Side-chain replacements in a minibinder against a bacterial restriction endonuclease

Target, a bacterial restriction endonuclease or one domain of it: MPSEINQFGWVILDVPEGAERLAIQIRQERDKMYGNIYAERETDERWVGDLGEIVFKSFLKDRKVPKTQFEWIQEDAAGRADFIMMDSSKLDVKTVKRKVPVRSDYTAQITAQHIEEDVEHYFFMSYQNNEKKMTLIGGISKAEFKKHAIYYGEGAQVHNNYTIRAGHEIYNINVTKLIPPDRWLEQFTK

Starting design: MLTEKELKKQRENFELIADYLQKKGYPKKFKSEAAFKAFLRRFLKKLGFSSDDASVDELYDLVMQ

Predicted complex (target, then binder):
Amino acid sequence: MPSEINQFGWVILDVPEGAERLAIQIRQERDKMYGNIYAERETDERWVGDLGEIVFKSFLKDRKVPKTQFEWIQEDAAGRADFIMMDSSKLDVKTVKRKVPVRSDYTAQITAQHIEEDVEHYFFMSYQNNEKKMTLIGGISKAEFKKHAIYYGEGAQVHNNYTIRAGHEIYNINVTKLIPPDRWLEQFTK
Amino acid sequence: MLTEKELKKQRENFELIADYLQKKGYPKKFKSEAAFKAFLRRFLKKLGFSSDDASVDELYDLVMQ
Repeated sequence: MPSEINQFGWVILDVPEGAERLAIQIRQERDKMYGNIYAERETDERWVGDLGEIVFKSFLKDRKVPKTQFEWIQEDAAGRADFIMMDSSKLDVKTVKRKVPVRSDYTAQITAQHIEEDVEHYFFMSYQNNEKKMTLIGGISKAEFKKHAIYYGEGAQVHNNYTIRAGHEIYNINVTKLIPPDRWLEQFTK
Repeated sequence: MLTEKELKKQRENFELIADYLQKKGYPKKFKSEAAFKAFLRRFLKKLGFSSDDASVDELYDLVMQ
């Protein structure tokens, strides 16, 4: 994929249409296997997560990471990691759709339910669907994430008109606390 | 007939599709090359890509490499 790197070390990729179509197909097959009829909503954008995995795999290939040094997890059951990295650590790739480019004052978040999943690392991406651009923002260990993240529980006001409802609790971190993609990847290849 | 630009774009898309198919362990559950190519043709059609014999052969080669 064609790419550029900005002043924050973020990798910006042009997403080919085949990646989007594949992500949509993956989500449809998963919903058919594990979901039911209400998962067929036309506006359902849960496939953006599948797109993030496809793009992350392409990023590893573009950086010449040998296929023998990581695993893209075959089974897509809930609570499973997305990848196993070279040091056997488990990785979740988190992708959020945005209408505008991610900025340095933005945050990345993990839901409170997902913080309990068996993973050691998070990698964050932002997808501009209208522009077909994915921004790879960077990664962080779960331990380091917990040190810097701000918890917002039920009733907490995150900003403006965003108040947390029961069951929707989150941990937020400023995107500049993430390790940029190429620097982040180096910790696994050494 | 595909232009040089269109063939390059097809290759980029097919590499991503092949990566996914390799992740899923294809072609191990198919009894023959012909059976797997029939599946690839249907999969390409579902995704809205060219599914002629040349396209199916290209995707097959990418999965098998």

All structures and binding outcomes described here were computed, not measured in the laboratory.

The first trial made Y20R+K24M in the binder's first helix. Tyr20 had packed against target Leu22 and Ile26, and the Lys24 backbone had hydrogen-bonded to target Gln74. The pair was evaluated for binding, and the prediction was strongly unfavorable. No reliable complex emerged, so the starting sequence remained the working design. Arginine may have been too polar for that hydrophobic patch.

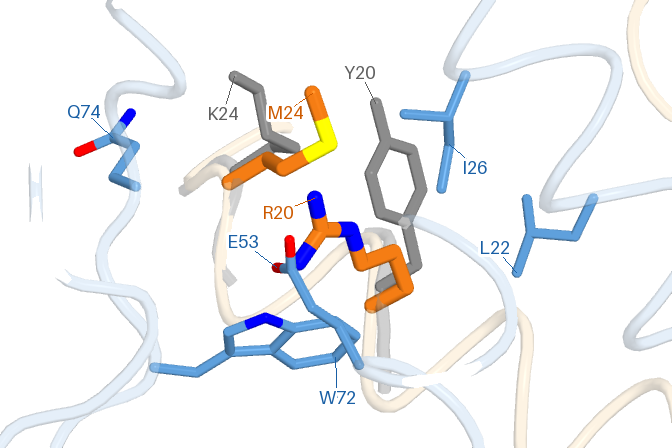
Y20R+K24M laid onto the earlier pose near target Leu22, Ile26 and Gln74, with old side chains gray, new ones orange and target residues blue. These views use one predicted model apiece and draw its polar contacts as dashes; the discussion ignores those that don't recur across predictions.

Trial 2, Y20Q+F49L, changed Tyr20 together with the binder's loop residue Phe49, which had rested on target Gly18 and Arg21. The variant was predicted to bind far worse, and could not be placed with confidence. Like arginine, glutamine probably covered target Leu22 and Ile26 less well than an aromatic ring.

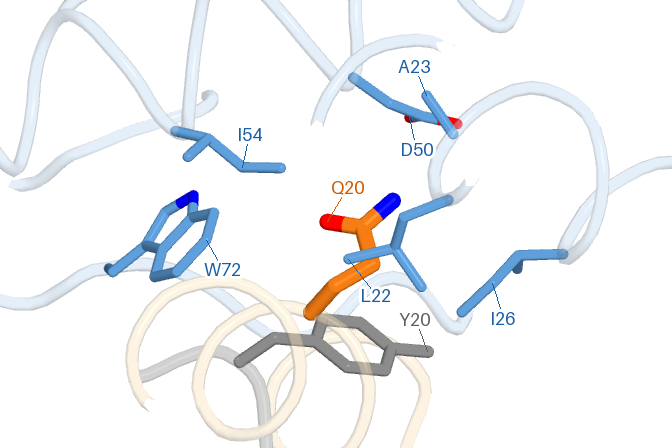
Y20Q with target Leu22, Ile26, Ile54 and Trp72.

Trial 3 combined D19Q+F49I. Binder Asp19 had formed salt bridges with target Lys57 and Lys61, while Phe49 lay against target Gly18 and Arg21. The computed verdict was a severe impairment, with no dependable pose. Neutral glutamine cannot balance the lysines' charge, a plausible cost, although the isoleucine may also have contributed.

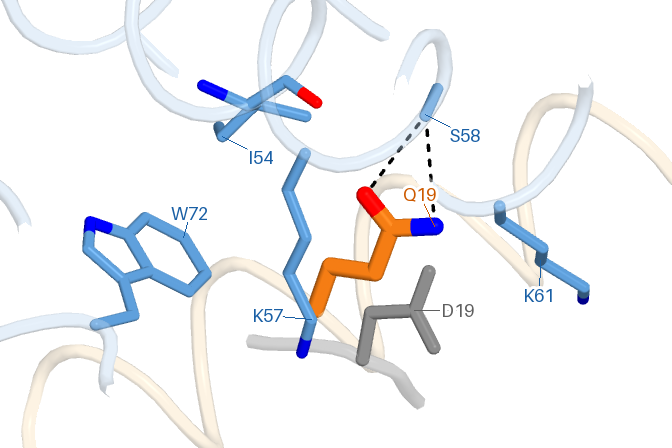
D19Q with target Lys57 and Lys61.

Trial 4, K24N+K46L, replaced binder Lys24, whose backbone bonded to target Gln74, and Lys46 in the second helix, which packed on target Gln25 and paired with Glu29. Predicted binding was far worse than that of the working design, and the pose was uncertain. Losing both positive charges may have mattered near the target's acidic residues.

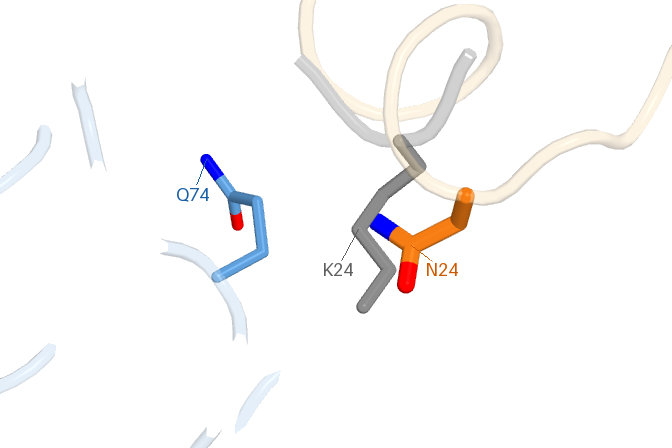
K24N with target Gln74.

Trial 5 introduced I17P+K24M. Binder Ile17 had only grazed target Leu22, and Lys24 had its backbone bond to target Gln74. The computed effect on binding was strongly unfavorable, and no credible complex formed. Proline lacks the amide hydrogen that a helix needs, so it may have distorted the binder's main contact helix.

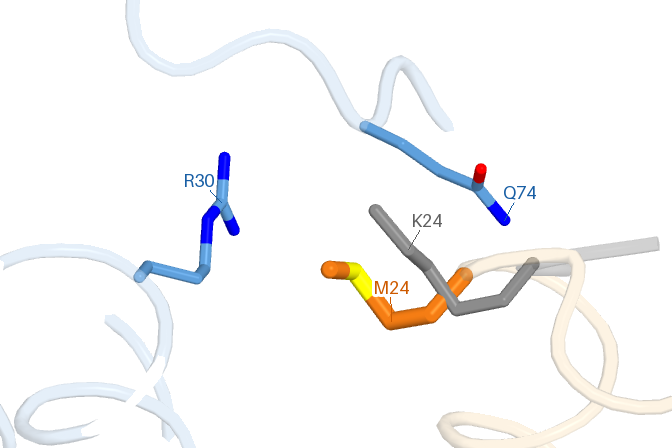
K24M with target Arg30 and Gln74.

Trial 6 made L16E+L47M. Binder Leu16 had nestled among target Met1, Pro16, Ala19 and Ile54. Leu47 had packed on target Arg21 and Gln25, with a backbone hydrogen bond to Arg21. The variant was expected to bind far worse, and its placement was unresolved. Burying a carboxylate among nonpolar residues seemed the likelier cause.

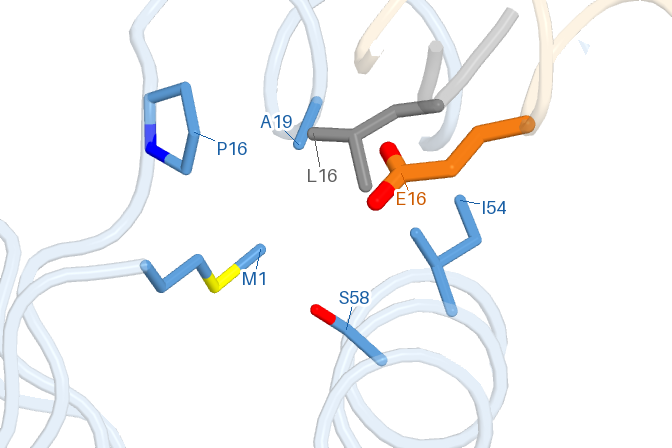
L16E with target Met1, Pro16, Ala19 and Ile54.

Trial 7, L16I+F49W, altered binder Leu16 in that same pocket and Phe49 beside target Gly18 and Arg21. The prediction was a large impairment, without a trustworthy pose. Both replacements were hydrophobic, which suggested a problem of shape: isoleucine branches close to the backbone, and tryptophan may have been too large.

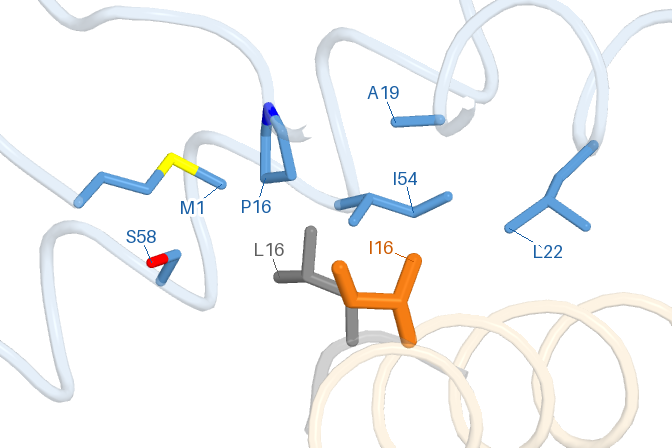
L16I with target Met1, Pro16, Ala19 and Ile54.

Trial 8 paired N13S+F49L. Binder Asn13 had packed on target Gly18 and hydrogen-bonded to its backbone, and Phe49 had touched target Gly18 and Arg21. Predicted binding was better than that of the working design, and this variant took its place. Ser13 and Leu49 kept the same contacts, so these did not explain the gain, though smaller side chains may have fitted more closely around the glycine. The result also cast suspicion on Y20Q, rather than F49L, in trial 2.

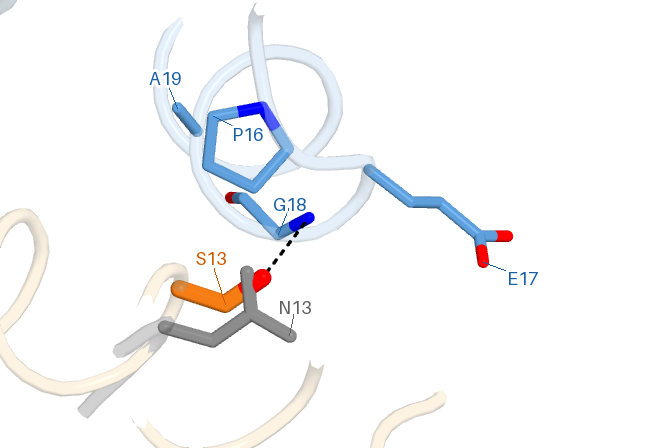
N13S with target Pro16, Glu17, Gly18 and Ala19.

Trial 9 applied E15D+I17V to the new working design, in which binder Glu15 just reached target Lys61 and Ile17 packed on target Leu22. The prediction for binding was strongly unfavorable. Asp15 made no lasting contact, and Val17 only brushed Leu22. Binder Asp19 also stopped packing on target Lys57, and binder Lys23 lost its hydrogen bond to the target's Ile73 backbone. Shortening both side chains apparently loosened the helix's fit.

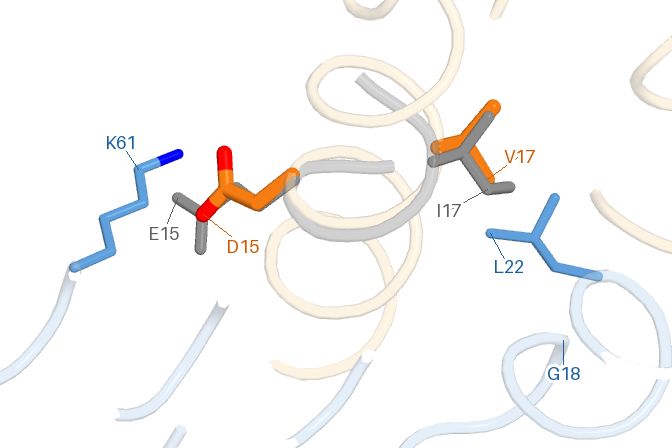
E15D+I17V with target Gly18, Leu22 and Lys61.

Trial 10 made M1S+Y20R+G48R. Binder Met1 had no persistent contact, Tyr20 now touched target Trp72 as well as Leu22 and Ile26, and the Gly48 backbone bonded to target Arg21. The variant was predicted to bind far worse, with no settled pose. Besides the loss of the ring, arginine at 48 could have repelled target Arg21 or strained a turn suited to glycine.

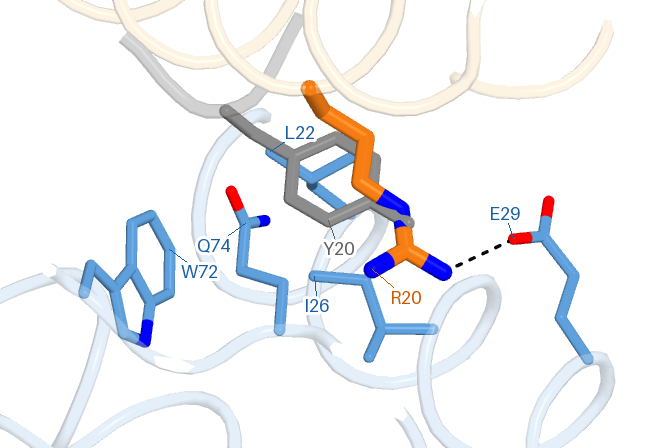
Y20R with target Leu22, Ile26 and Trp72.

Trial 11 tested K9E+F43Y. Binder Lys9 had lightly touched target Pro16, and Phe43 had packed on target Leu22. The computed result was a probable wash, and the pair was not kept. Glu9 packed on Pro16 and hydrogen-bonded to the backbone of target Glu17, but lay near that residue's negative charge. Tyr43 retained Leu22, reached target Gln25 and hydrogen-bonded to target Glu29, while binder Lys24 gained a salt bridge to target Asp76. Repulsion and the cost of stripping water from polar groups may have offset these additions.

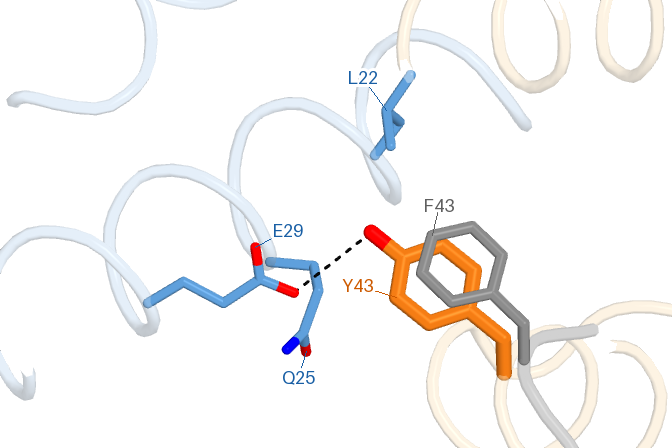
F43Y with target Leu22, Gln25 and Glu29.

Trial 12, L16Y+Y20R+K46I, changed binder Leu16 in the pocket by target Ala19 and Ile54, Tyr20 on the target's Leu22 patch, and Lys46 against target Gln25. Predicted binding was far below that of the working design, and no convincing complex emerged. Y20R had appeared in earlier variants that fared as poorly, so little could be inferred about the other replacements.

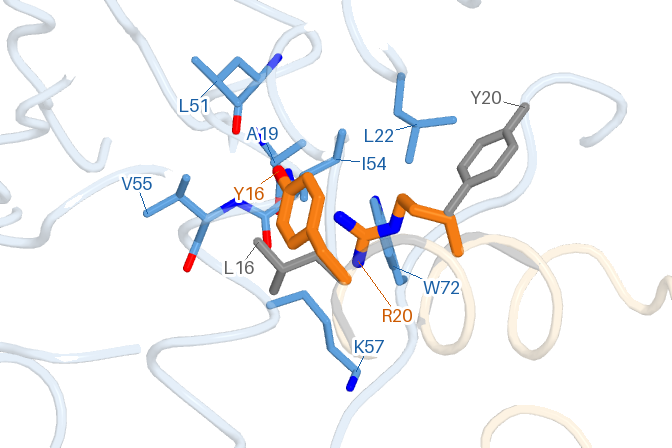
L16Y+Y20R laid onto the earlier pose, with target Ala19, Leu22, Ile54, Val55 and Trp72.

Trial 13 combined Y20W+L47Y+G48F. Binder Tyr20 had covered target Leu22, Ile26 and Trp72. The Leu47 and Gly48 backbones had bonded to target Arg21, with Leu47 also packing on target Gln25. The computed outcome was strongly unfavorable, and the binder's position was indeterminate. The larger rings may have crowded the interface or reshaped the turn that held Arg21.

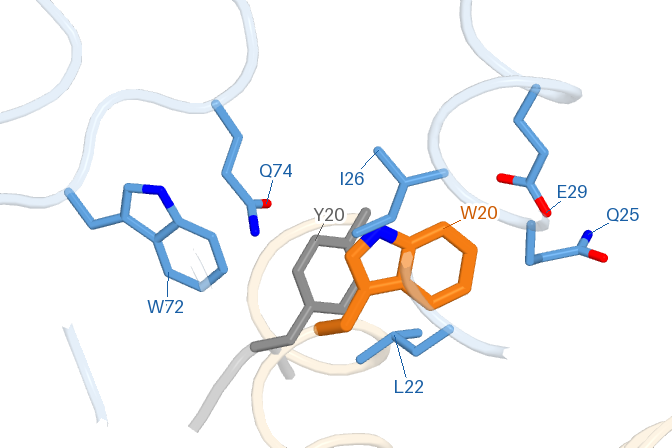
Y20W with target Leu22, Ile26 and Trp72.

Trial 14 made E12R+L16G+Y20F. Binder Glu12 had rested on target Pro16, Leu16 had occupied the adjoining pocket, and Tyr20 had lain on the target's Leu22 patch. The variant was expected to bind far worse, and gave no reliable pose. Glycine would empty the pocket and weaken the helix, so the result did not establish that the hydroxyl of Tyr20 was needed.

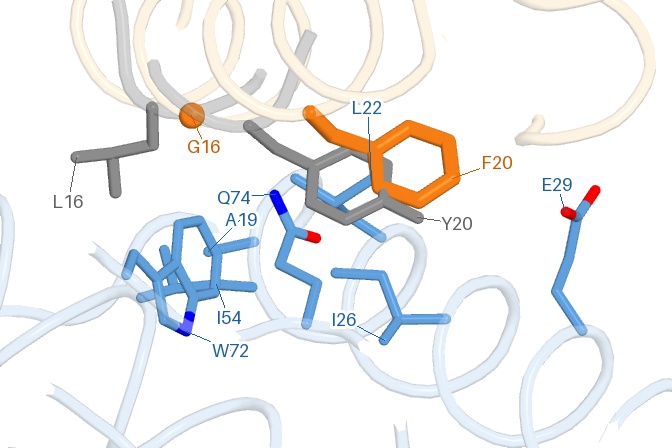
L16G+Y20F with target Ala19, Leu22, Ile26 and Ile54.

Trial 15, Y20R+F43A, replaced binder Tyr20 and Phe43, which both packed on target Leu22 from different helices. The prediction was a severe impairment, and the complex could not be modelled with confidence. Removing both rings probably left that leucine poorly covered.

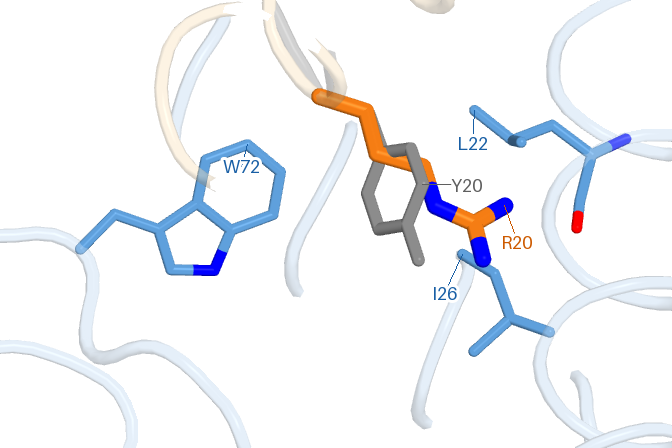
Y20R laid onto the earlier pose, with target Leu22, Ile26 and Trp72.

Trial 16 introduced K9E+L16Y+F43Y. Binder Lys9 had grazed target Pro16, Leu16 had contacted target Met1, Pro16, Ala19 and Ile54, and Phe43 had touched target Leu22. Predicted binding surpassed that of the working design, and all three replacements were carried forward. Tyr16 kept the leucine's contacts and extended to target Val55 and Ser58. Glu9 behaved as in trial 11 and the bridge from binder Lys24 to target Asp76 returned, but Tyr43 packed only on Leu22. Because K9E+F43Y alone had been neutral, the gain pointed to L16Y, probably through fuller occupation of the pocket.

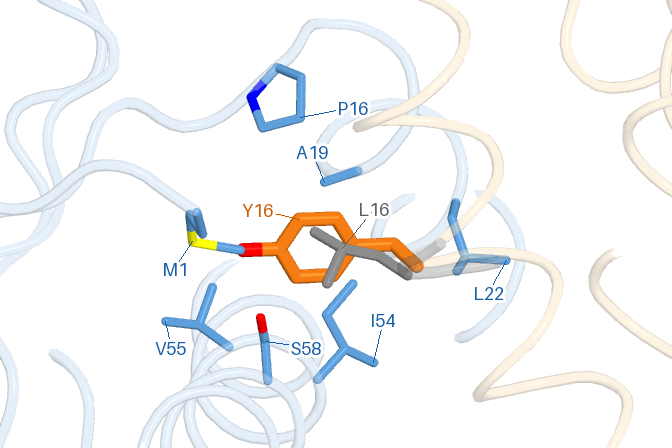
L16Y with target Met1, Pro16, Ala19, Ile54, Val55 and Ser58.

Trial 17 made E12Y+E15Y+Q22M. Binder Glu12 had packed on target Pro16, Glu15 had skimmed target Lys61, and Gln22 had hydrogen-bonded to target Lys67. The predicted effect on binding was unfavorable. Tyr12 spread over target Met1, Pro2 and Pro16, and Tyr15 reached target Met1, but Met22 found no stable partner. Binder Lys23 moved away from the like charge of target Arg30 and bonded to the target's Trp72 backbone, while losing its links to Glu53 and the Ile73 backbone. Extra packing at the target's N-terminus apparently did not repay the lost polar contacts.

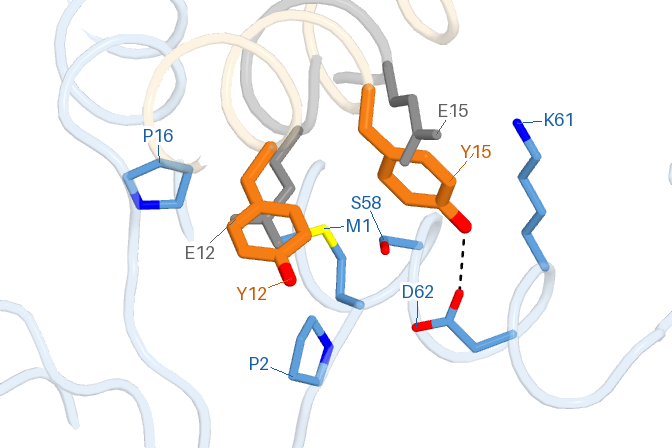
E12Y+E15Y with target Met1, Pro2, Pro16 and Lys61.

The best design overall came from trial 16 and carried K9E+N13S+L16Y+F43Y+F49L. It was predicted to bind far better than the starting design, with a confidently modelled interface.

Final design: MLTEKELKEQRESFEYIADYLQKKGYPKKFKSEAAFKAFLRRYLKKLGLSSDDASVDELYDLVMQ

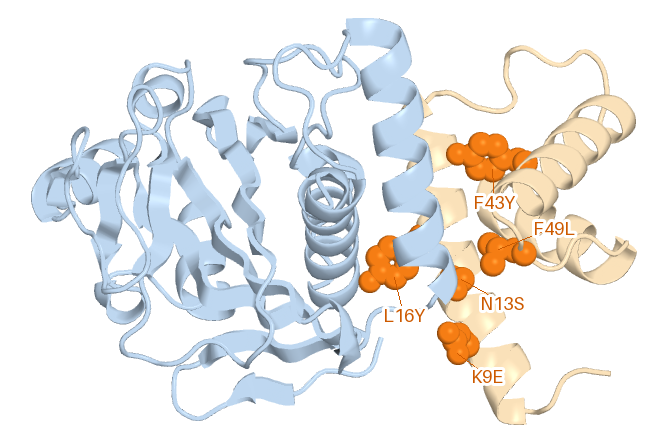
The final complex, with the target pale blue, the binder pale orange and side chains that differ from the start as orange spheres.

Overall, the predictions favored a hydrophobic center on the binder's first helix. Tyrosine at 16 filled the pocket running from target Met1 and Pro16 to Val55 and Ser58. Tyr20, Ile17 and an aromatic ring at 43 covered target Leu22, with Tyr20 also reaching Ile26. Every variant that replaced Tyr20 was predicted to bind far worse, although none changed it alone. Around target Gly18, the compact pair of binder Ser13 and Leu49 was preferred.

At the edges, the favored design kept matching polar groups: binder Asp19 for target Lys57 and Lys61, Gln22 for target Lys67, Lys23 for target Glu53 and Asp76, and Lys24 for target Asp76. The backbone of binder Leu47 and Gly48 held target Arg21. With the caution that replacements always came in groups, the predictions argued against charge or glycine at 16, arginine or glutamine at 20, proline or a shorter side chain at 17, bulky residues in the turn at 47 to 49, and trading polar contacts for peripheral hydrophobic packing.